Substitutions in an antibody Fv against a bacterial DUF4352 domain-containing protein

The target, a DUF4352 domain-containing protein (residues unprefixed): MFNIEKNSFDGITLGQSKEEIDKTEFDKSLYYLEFEEQNGRQVLVTISVRDLKGFKLNDKEINFDNLETFLEEENPFVDDNILVFPKYNLTLIPDFKGKLFAEILVYDESVKELYEESYDDYYLNLKK

The starting Fv (heavy chain H: and light chain L:, each numbered sequentially): VH: QVQLVQSGAEVKKPGASVKVSCKAFGYNFVTFDIHWVRQAPGQGLEWVGWIDPDNGGTRYAQKFQGRVTMTRDTSISTAYMELSRLRSDDTAVYYCARGMPGKKKRILAYWGQGTMVTVSS VL: DIQMTQSPSSVSASVGDRVTIACQASQSISNKLNWYQQRPGKAPQLLIYKASSLRSGVPSRFSGSGSGTDFTLTINSLQPEDFATYYCQQGYSDPVTFGGGTKLEIK

Folding the sequences together gives this model.
């Protein structure tokens, strides 16, 4: 199960160098890893996974059985079909018909502004 | 690593068509729009349009409406741009670029290497 | 369509100089202004998004400012690798539009 806690995911940590990631033993085919150059090194800035029925957040399992309660407690921003949780540097794309998360994505603090909008932009300013 | 790899250079005669491919690596292909931007020799950047790989929806700049078709094949994570009835002033480098999700869709964070299309008689 | 007017079209400068490039939108675009650097023969690279947010890995000598219609890219203490062409781009609405570019040349 994809486990989100303190930037550590099966030995993968946001902010690690690509060299460190390449040395770890894990199934890289389970994840999409995005790197950007920082201080002359390629640094992991985004981890995402597709089509999971649930995930763990700080040891709590989140799935479609408890999703409504989780959303009420966390009150994420909504950007089209994307749920944005700035507190956790997390985005979710739920598929309510399939009862799965089409995407679960976490991002490093260094790229936070690429994934988030201001409150006003989510609710007030970007009407077409 | 996020990477966009484009097909090789093309030489075409006026009136022909060209189809440029853009293969995506290292991210969830259907989450991010693919934009196409061209640059004529010695000139600036010109937006051609975008495609949403999830549903195939497109938006084209008015100048290209009726001559451009953007498609994708999600099974091989590849976007395509086809430009028909080529003219000499279509000679340019054609780039694909990845947007961001949602309302940030017009931030072009990753670019392909470009495909030179030359139209000459 | 939103027209982006960029100035100057070219500038000659020396290593160590401070350079300012201006970009003006024909209507308000809020903070939806991005800056790209393009070196000869290479694809553009995103430097700044949302007017003032530096892309990860971009040196701190680059900064962006502005909102609404008037935007500025500033490069403090130019380095040899900064001699390139710079483009502003509005991300507010379709069609996406770019400024005409500013070529930064070594003096």
């Amino acid at each position: 199960m994809f486990n989100i806690e303190k930037n550590s995911f099966d030995g993968i940590t946001l902010g690690q160098s690509k060299e460190e990631i390449d040395k770890t033993e894990f199934d890289k085919s389970l994840y999409y890893l995005e790197f950007e150059e920082q201080n002359g090194r390629q640094v992991l800035v985004t981890i995402s996974v597709r089509d999971l029925k649930g995930f763990k957040l700080n040891d709590k399992e989140i799935n479609f059985d408890n999703l409504e309660t989780f959303l009420e407690e966390e009150n994420p921003f909504v950007d089209d079909n994307i749920l944005v949780f700035p507190k956790y540097n997390l985005t979710l794309i739920p598929d309510f018909k399939g009862k799965l998360f089409a995407e679960i994505l976490v991002y490093d603090e260094s790229v936070k502004e690429l994934y988030e909008e201001s409150y006003d932009d989510y609710y007030l300013n970007l009407k077409k | 690593q996020v990477q966009l790899v484009q097909s090789g250079a093309e030489v075409k005669k006026p009136g022909a068509s060209v189809k440029v491919s853009c293969k995506a690596f290292g991210y969830n292909f259907v989450t991010f729009d693919i934009h196409w931007v061209r640059q004529a020799p010695g000139q600036g950047l010109e937006w051609v349009g975008w495609i949403d790989p999830d549903n195939g929806g497109t938006r084209y700049a008015q100048k290209f409406q009726g001559r451009v078709t953007m498609t994708r094949d999600t099974s091989i994570s590849t976007a395509y741009m086809e430009l028909s009835r080529l003219r000499s002033d279509d000679t340019a480098v054609y780039y694909c670029a990845r947007g961001m999700p949602g309302k940030k869709k017009r931030i072009l964070a990753y670019w392909g290497q470009g495909t030179m299309v030359t139209v000459s008689s | 369509d939103i027209q982006m007017t960029q100035s100057p079209s070219s500038v000659s400068a020396s290593v160590g100089d401070r350079v300012t490039i201006a970009c003006q939108a024909s209507q308000s675009i809020s903070n939806k202004l991005n800056w790209y650097q393009q070196r000869p023969g290479k694809a553009p690279q995103l430097l700044i998004y949302k007017a003032s947010s530096l892309r990860s890995g971009v040196p701190s000598r680059f900064s962006g400012s502005g909102s609404g219609t008037d935007f500025t890219l500033t490069i403090n203490s130019l380095q040899p690798e900064d001699f390139a062409t710079y483009y502003c781009q509005q991300g507010y609405s379709d069609p996406v539009t770019f400024g005409g570019g500013t070529k930064l040349e070594i003096k």

All structures and effects described here are computed predictions, untested by experiment.

1. Does H:G99A + H:K104R make this Fv a weaker binder? H:G99 has no stable contact, while H:K104 salt-bridges D79, lies along L114 to E117 and hydrogen-bonds to the Y115 backbone. Prediction: Yes, much weaker. The mutant cannot be placed reliably on the target. Charge is conserved, so added bulk in CDR-H3 may be responsible. The starting design remains the running best.

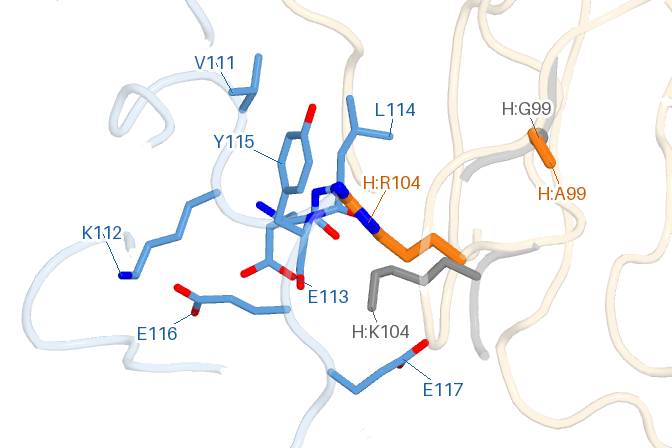
H:G99A + H:K104R overlaid on the starting pose near L114 to E117, with old side chains gray, new ones orange and target residues blue. Each close-up shows one of several predicted models, with close polar atoms joined by dashes; the text counts only contacts that most of the models share.

2. How does H:R98L + L:S56R affect affinity? H:R98 forms a salt bridge with E34; L:S56, in CDR-L2, touches E36 and hydrogen-bonds to Q38. Prediction: Affinity decreases sharply. No dependable complex emerges. Leucine cannot pair with E34, and arginine may be too long for the serine's place.

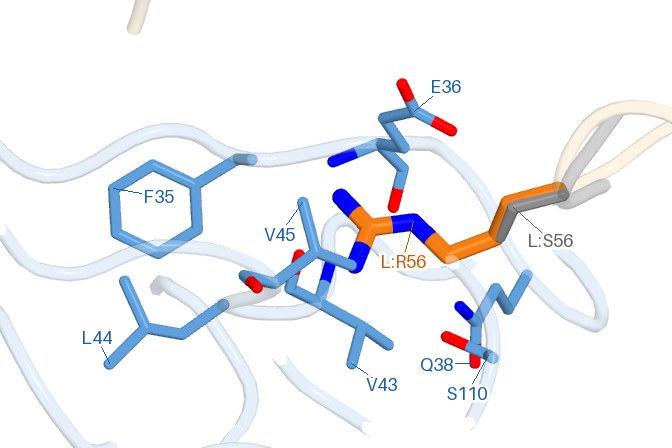
L:S56R overlaid on the starting pose near E36 and Q38.

3. Is binding lost with H:R98K + L:S56T? The same contacts are involved, H:R98 with E34 and L:S56 with E36 and Q38. Prediction: Yes, binding declines steeply. The binding mode is uncertain even though charge and hydroxyl both survive, suggesting that arginine's reach or serine's small size matters.

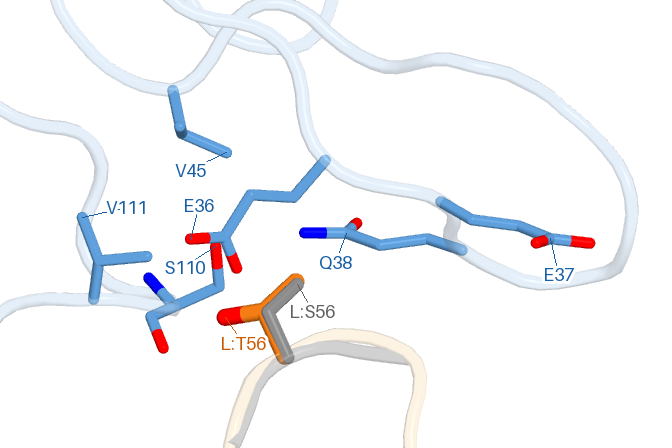
L:S56T overlaid on the starting pose near E36, E37 and Q38.

4. Does H:D52N + H:P101L weaken the binder? H:D52, in CDR-H2, has no lasting contact, and H:P101, in CDR-H3, only grazes D79 and I82. Prediction: No, it binds more strongly. H:L101 rests against I82 and Y115, and H:N28 against E103, although H:K104 loses its bonds to D79 and the Y115 backbone. Leucine may cover a hydrophobic patch while asparagine reduces repulsion from this acidic target. Both substitutions enter the running best.

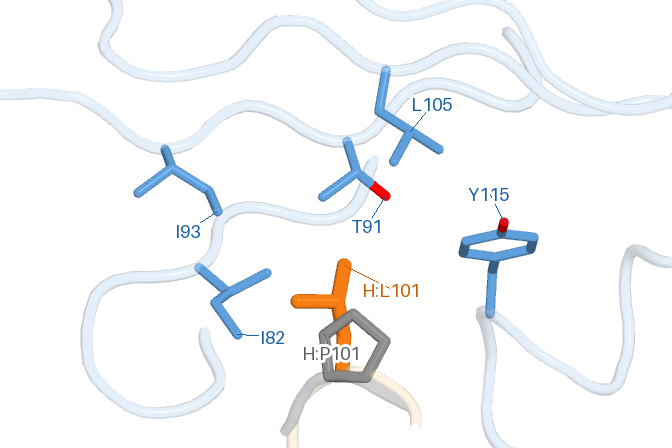
H:P101L beside I82, I93 and Y115.

5. What does H:T31P do to affinity? H:T31, in CDR-H1, touches E103 and hydrogen-bonds to it. Prediction: Affinity increases. Proline gives up that bond and meets I93, while H:N28 stops packing against E103. The ring plausibly holds the loop in a favorable shape as it presents a nonpolar surface to isoleucine. H:P31 is carried forward.

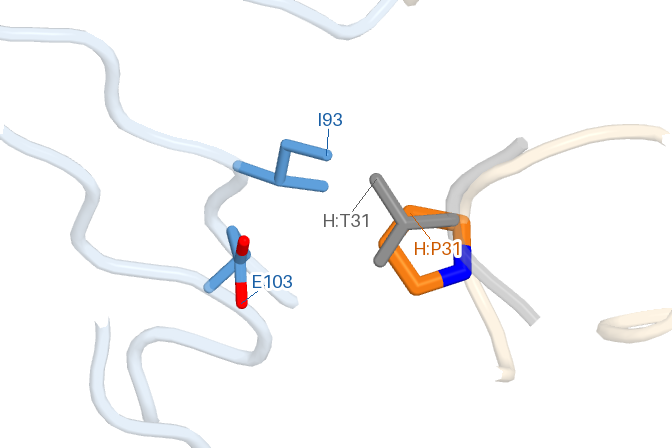
H:T31P beside I93 and E103.

6. Is binding lost with H:F32Y + H:M100G? H:F32 brushes E103 and L105, and H:M100 lies against L114 and Y115. Prediction: Yes, binding falls greatly. The mutant finds no convincing position. Glycine removes a hydrophobic side chain and may loosen CDR-H3, though the tyrosine hydroxyl could also interfere.

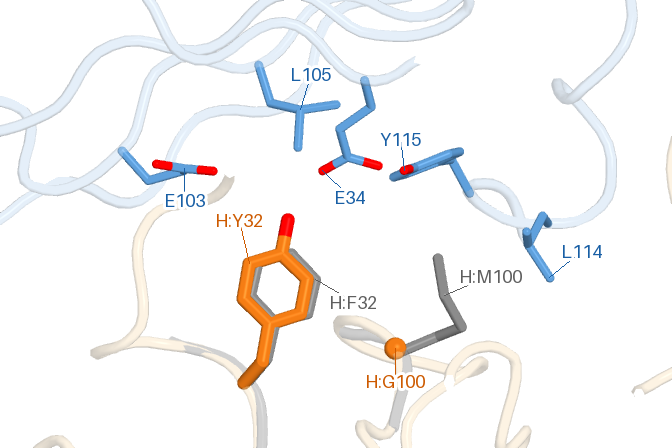
H:F32Y + H:M100G overlaid on the earlier pose near E103, L105, L114 and Y115.

7. Does H:K103M + L:S56G make a weaker binder? H:K103, in CDR-H3, touches D79 and bonds to it through its own backbone; L:S56 now hydrogen-bonds to E36 and Q38. Prediction: Yes, far weaker. The complex is poorly defined. Losing a positive charge near D79, the serine hydroxyl, or both could account for this.

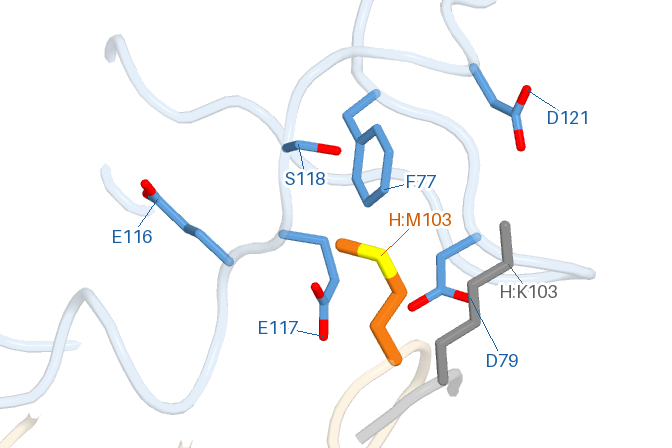
H:K103M overlaid on the earlier pose near D79, E117 and D121.

8. What is the effect of H:M100T + H:K105R on affinity? H:M100 covers L114 and Y115, whereas H:K105 has no regular partner. Prediction: Affinity drops substantially. No trustworthy arrangement results. Threonine, like glycine, may be too short to reach the hydrophobic pair, but a contribution from arginine cannot be excluded.

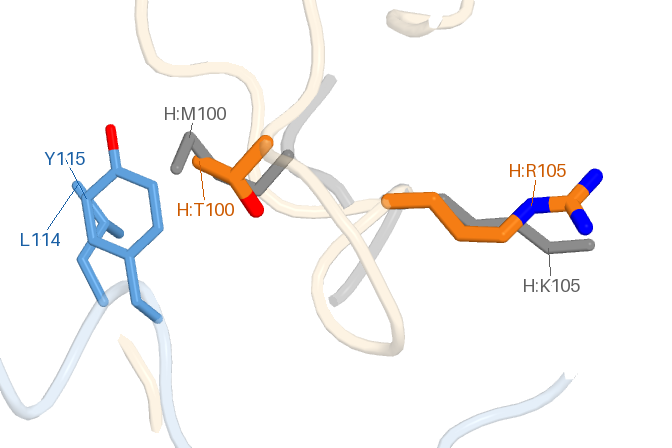
H:M100T + H:K105R overlaid on the earlier pose near L114 and Y115.

9. Is binding lost with H:Y110R + L:K50Y? H:Y110 hydrogen-bonds to E36; L:K50, in CDR-L2, salt-bridges E113 and bonds to the backbone of E113 and E116. Prediction: Yes, binding declines severely. The new contacts cannot be assigned. Tyrosine lacks the charge that suits E113, and arginine, although attracted to acids, may fit poorly where a ring sat.

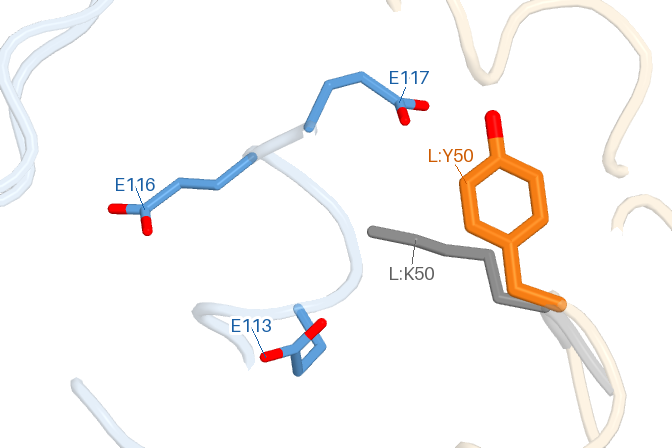
L:K50Y overlaid on the earlier pose near E113, E116 and E117.

10. Does H:G102A + L:S56G weaken binding? H:G102 skims D79 and I82, while L:S56 bonds to E36 and Q38. Prediction: Yes, by a wide margin. The Fv has no clear placement. Both mutants containing L:S56G fare badly, which casts suspicion on it, but alanine could also strain a CDR-H3 turn that needs glycine.

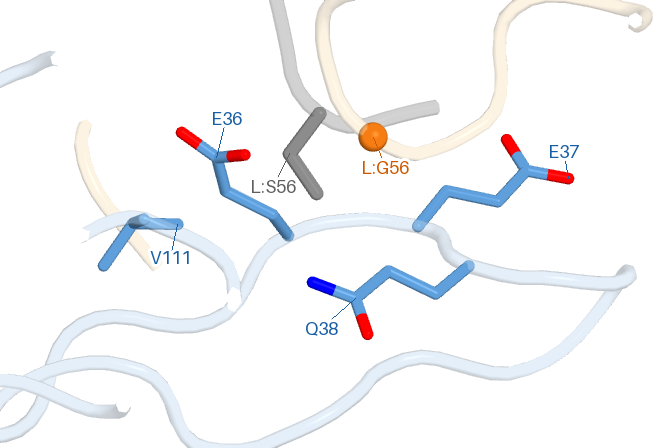
L:S56G beside E36, E37 and Q38.

11. How does affinity respond to H:P31V? H:P31 sits against I93. Prediction: Affinity decreases greatly. Valine touches both I93 and E103, while a hydrogen bond from H:Q1 to Q42 disappears. The local contacts hardly explain so large a change. Since proline outperforms both threonine and valine, its backbone constraint probably matters more than nonpolar contact alone.

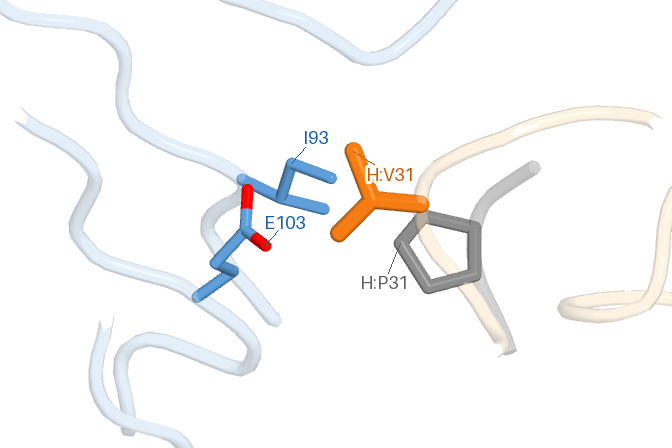
H:P31V beside I93 and E103.

12. Is binding lost with H:K103Y + L:K32N? H:K103 contacts D79, and L:K32, in CDR-L1, salt-bridges E117. Prediction: Yes, binding declines sharply. No reliable bound structure appears. Both substitutions remove positive charge facing carboxylates, which probably reduces electrostatic attraction.

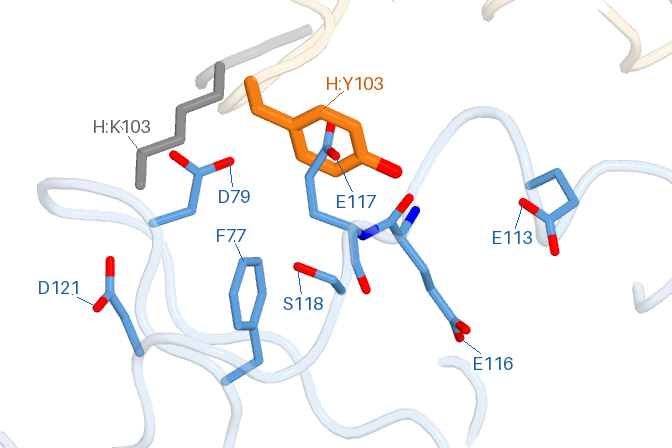
H:K103Y overlaid on the earlier pose near F77, D79 and E117.

13. Does H:A109H + L:Y49F make a weaker binder? H:A109, in CDR-H3, has no stable contact; the framework residue L:Y49 lies against E113 and L114 and hydrogen-bonds to the L114 backbone. Prediction: No, a much stronger one. H:H109 hydrogen-bonds to E36 and touches L114, while L:F49 keeps the packing without the hydroxyl's bond. H:N28 gains a hydrogen bond to R50, H:K104 a salt bridge to E117, and L:K50 packing against E113. Histidine may fill a gap between polar and nonpolar surfaces, though neither substitution is tested alone. Both join the running best.

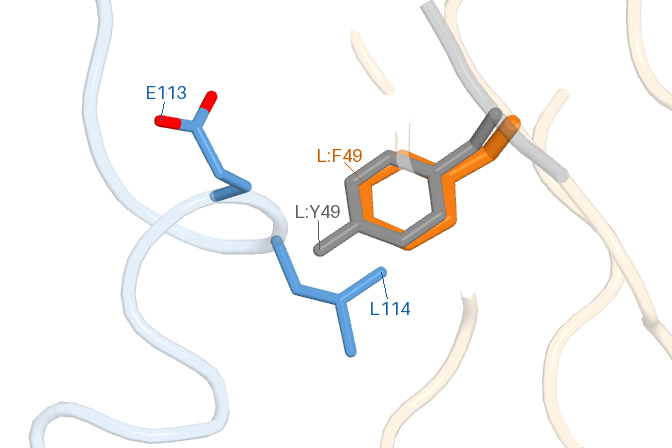
L:Y49F beside E113 and L114.

14. What happens to affinity with H:Y27E + H:K104L? H:Y27, in CDR-H1, lightly contacts Y32 and E34; H:K104 lies along L114 and Y115 and pairs with E117. Prediction: Affinity falls steeply. The mutant's orientation is unresolved. Glutamate may be repelled by E34, and leucine can imitate lysine's hydrocarbon stem but not its charged tip.

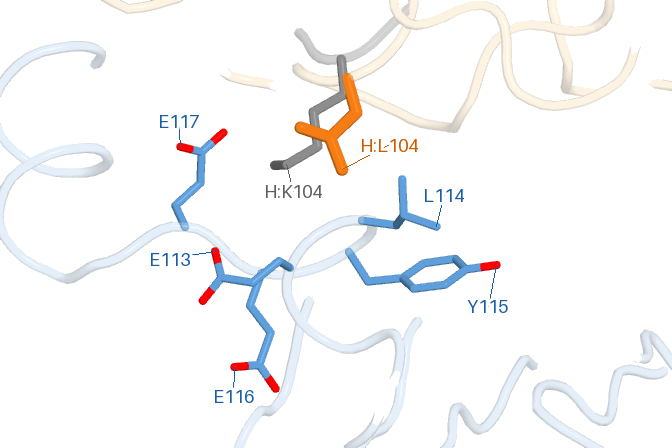
H:K104L overlaid on the earlier pose near L114, Y115 and E117.

15. Is binding lost with L:R55N? L:R55, in CDR-L2, forms a salt bridge with E36. Prediction: Yes, binding declines. Asparagine only brushes L114, while H:Y110 gains packing against E36. That packing apparently cannot replace a long, positive side chain reaching the carboxylate, so the running best keeps arginine.

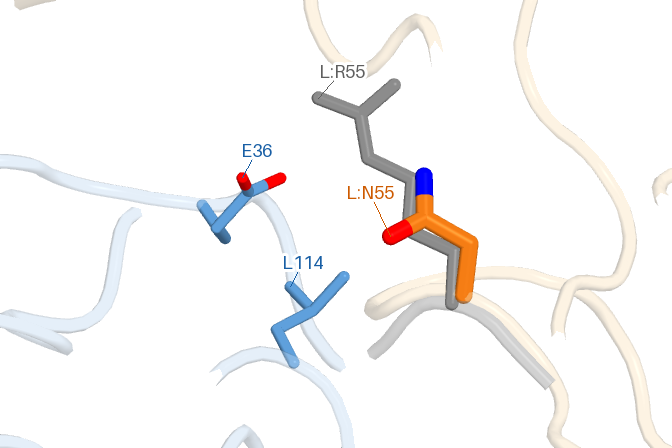
L:R55N beside E36 and L114.

16. Does H:N28Q + L:S53H weaken the binder? H:N28, in CDR-H1, nestles against Y32 and R50 and hydrogen-bonds to R50, E103 and the A102 backbone; L:S53 just reaches E113. Prediction: Yes, it is much weaker. Glutamine touches Y32, R50 and E103 but bonds only to R50, and histidine leans on E113. H:Y110 loses its E36 bond, while H:V30 meets R50, H:L101 meets I82 and H:K104 pairs with D79. Glutamine's extra methylene may misalign the amide, although histidine could share the blame.

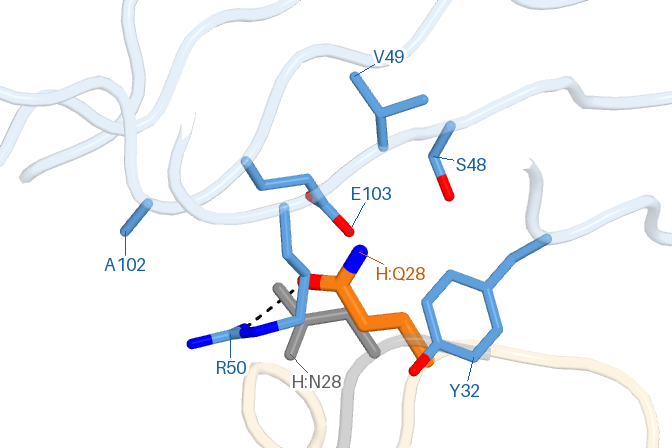
H:N28Q beside Y32, R50, A102 and E103.

17. How does H:M100F + H:Y110L affect affinity? H:M100 contacts L114 and Y115, and H:Y110, at the end of CDR-H3, hydrogen-bonds to E34 and E36. Prediction: Affinity decreases greatly. Phenylalanine keeps methionine's partners, but leucine makes no lasting contact. The H:N28 bond to A102 and the L:K50 salt bridge also vanish. New contacts of H:L101 with I82, H:K104 with D79 and L:S53 with E113 do not compensate. The missing tyrosine hydroxyl is a likely cause, and the rigid phenylalanine may also shift the interface.

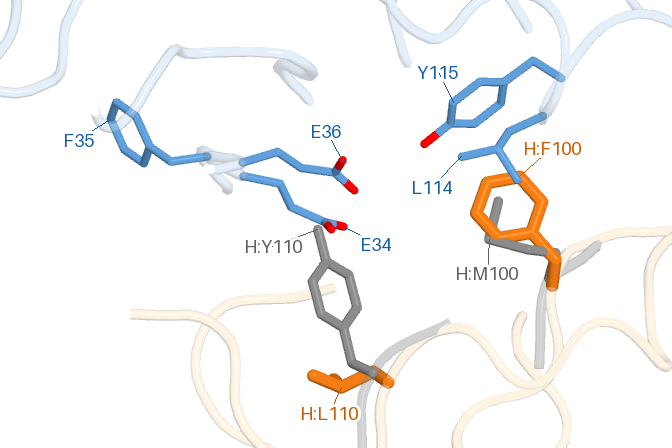
H:M100F + H:Y110L beside E34, E36, L114 and Y115.

The best design overall is mutant 13, which carries H:T31P + H:D52N + H:P101L + H:A109H + L:Y49F. Its interface is modelled with confidence, and it is predicted to bind far better than the starting Fv.

Its sequence: VH: QVQLVQSGAEVKKPGASVKVSCKAFGYNFVPFDIHWVRQAPGQGLEWVGWINPDNGGTRYAQKFQGRVTMTRDTSISTAYMELSRLRSDDTAVYYCARGMLGKKKRILHYWGQGTMVTVSS VL: DIQMTQSPSSVSASVGDRVTIACQASQSISNKLNWYQQRPGKAPQLLIFKASSLRSGVPSRFSGSGSGTDFTLTINSLQPEDFATYYCQQGYSDPVTFGGGTKLEIK

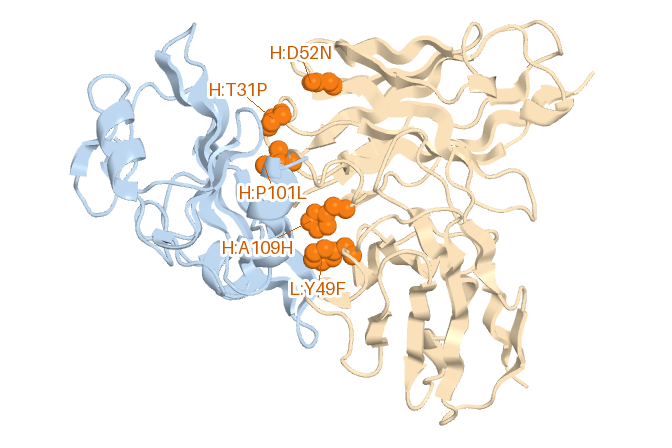
The whole final complex, with the target pale blue, the binder pale orange and side chains that differ from the start as orange spheres.

What, then, does this target want from a binder? The predictions favor hydrophobic cover for L114 and Y115, supplied by H:M100, H:L101, L:F49 and the stem of H:K104. Around that patch they favor long, positive side chains: H:R98 at E34, L:R55 at E36, L:K50 at E113, H:K104 at E117 and H:K103 beside D79. Hydrogen-bonding rings at H:H109 and H:Y110 serve the E34 and E36 strand. In CDR-H1, the preference is for the short amide of H:N28 among R50, A102 and E103, and for the rigid H:P31 against I93.

The predictions argue against removing those positive charges, shortening H:M100, replacing H:Y110 or L:S56, enlarging the CDR-H3 glycines, or assuming that similar side chains are interchangeable. Only the preferences for H:P31 and L:R55 rest on single substitutions; the others are inferred from paired substitutions and modelled contacts.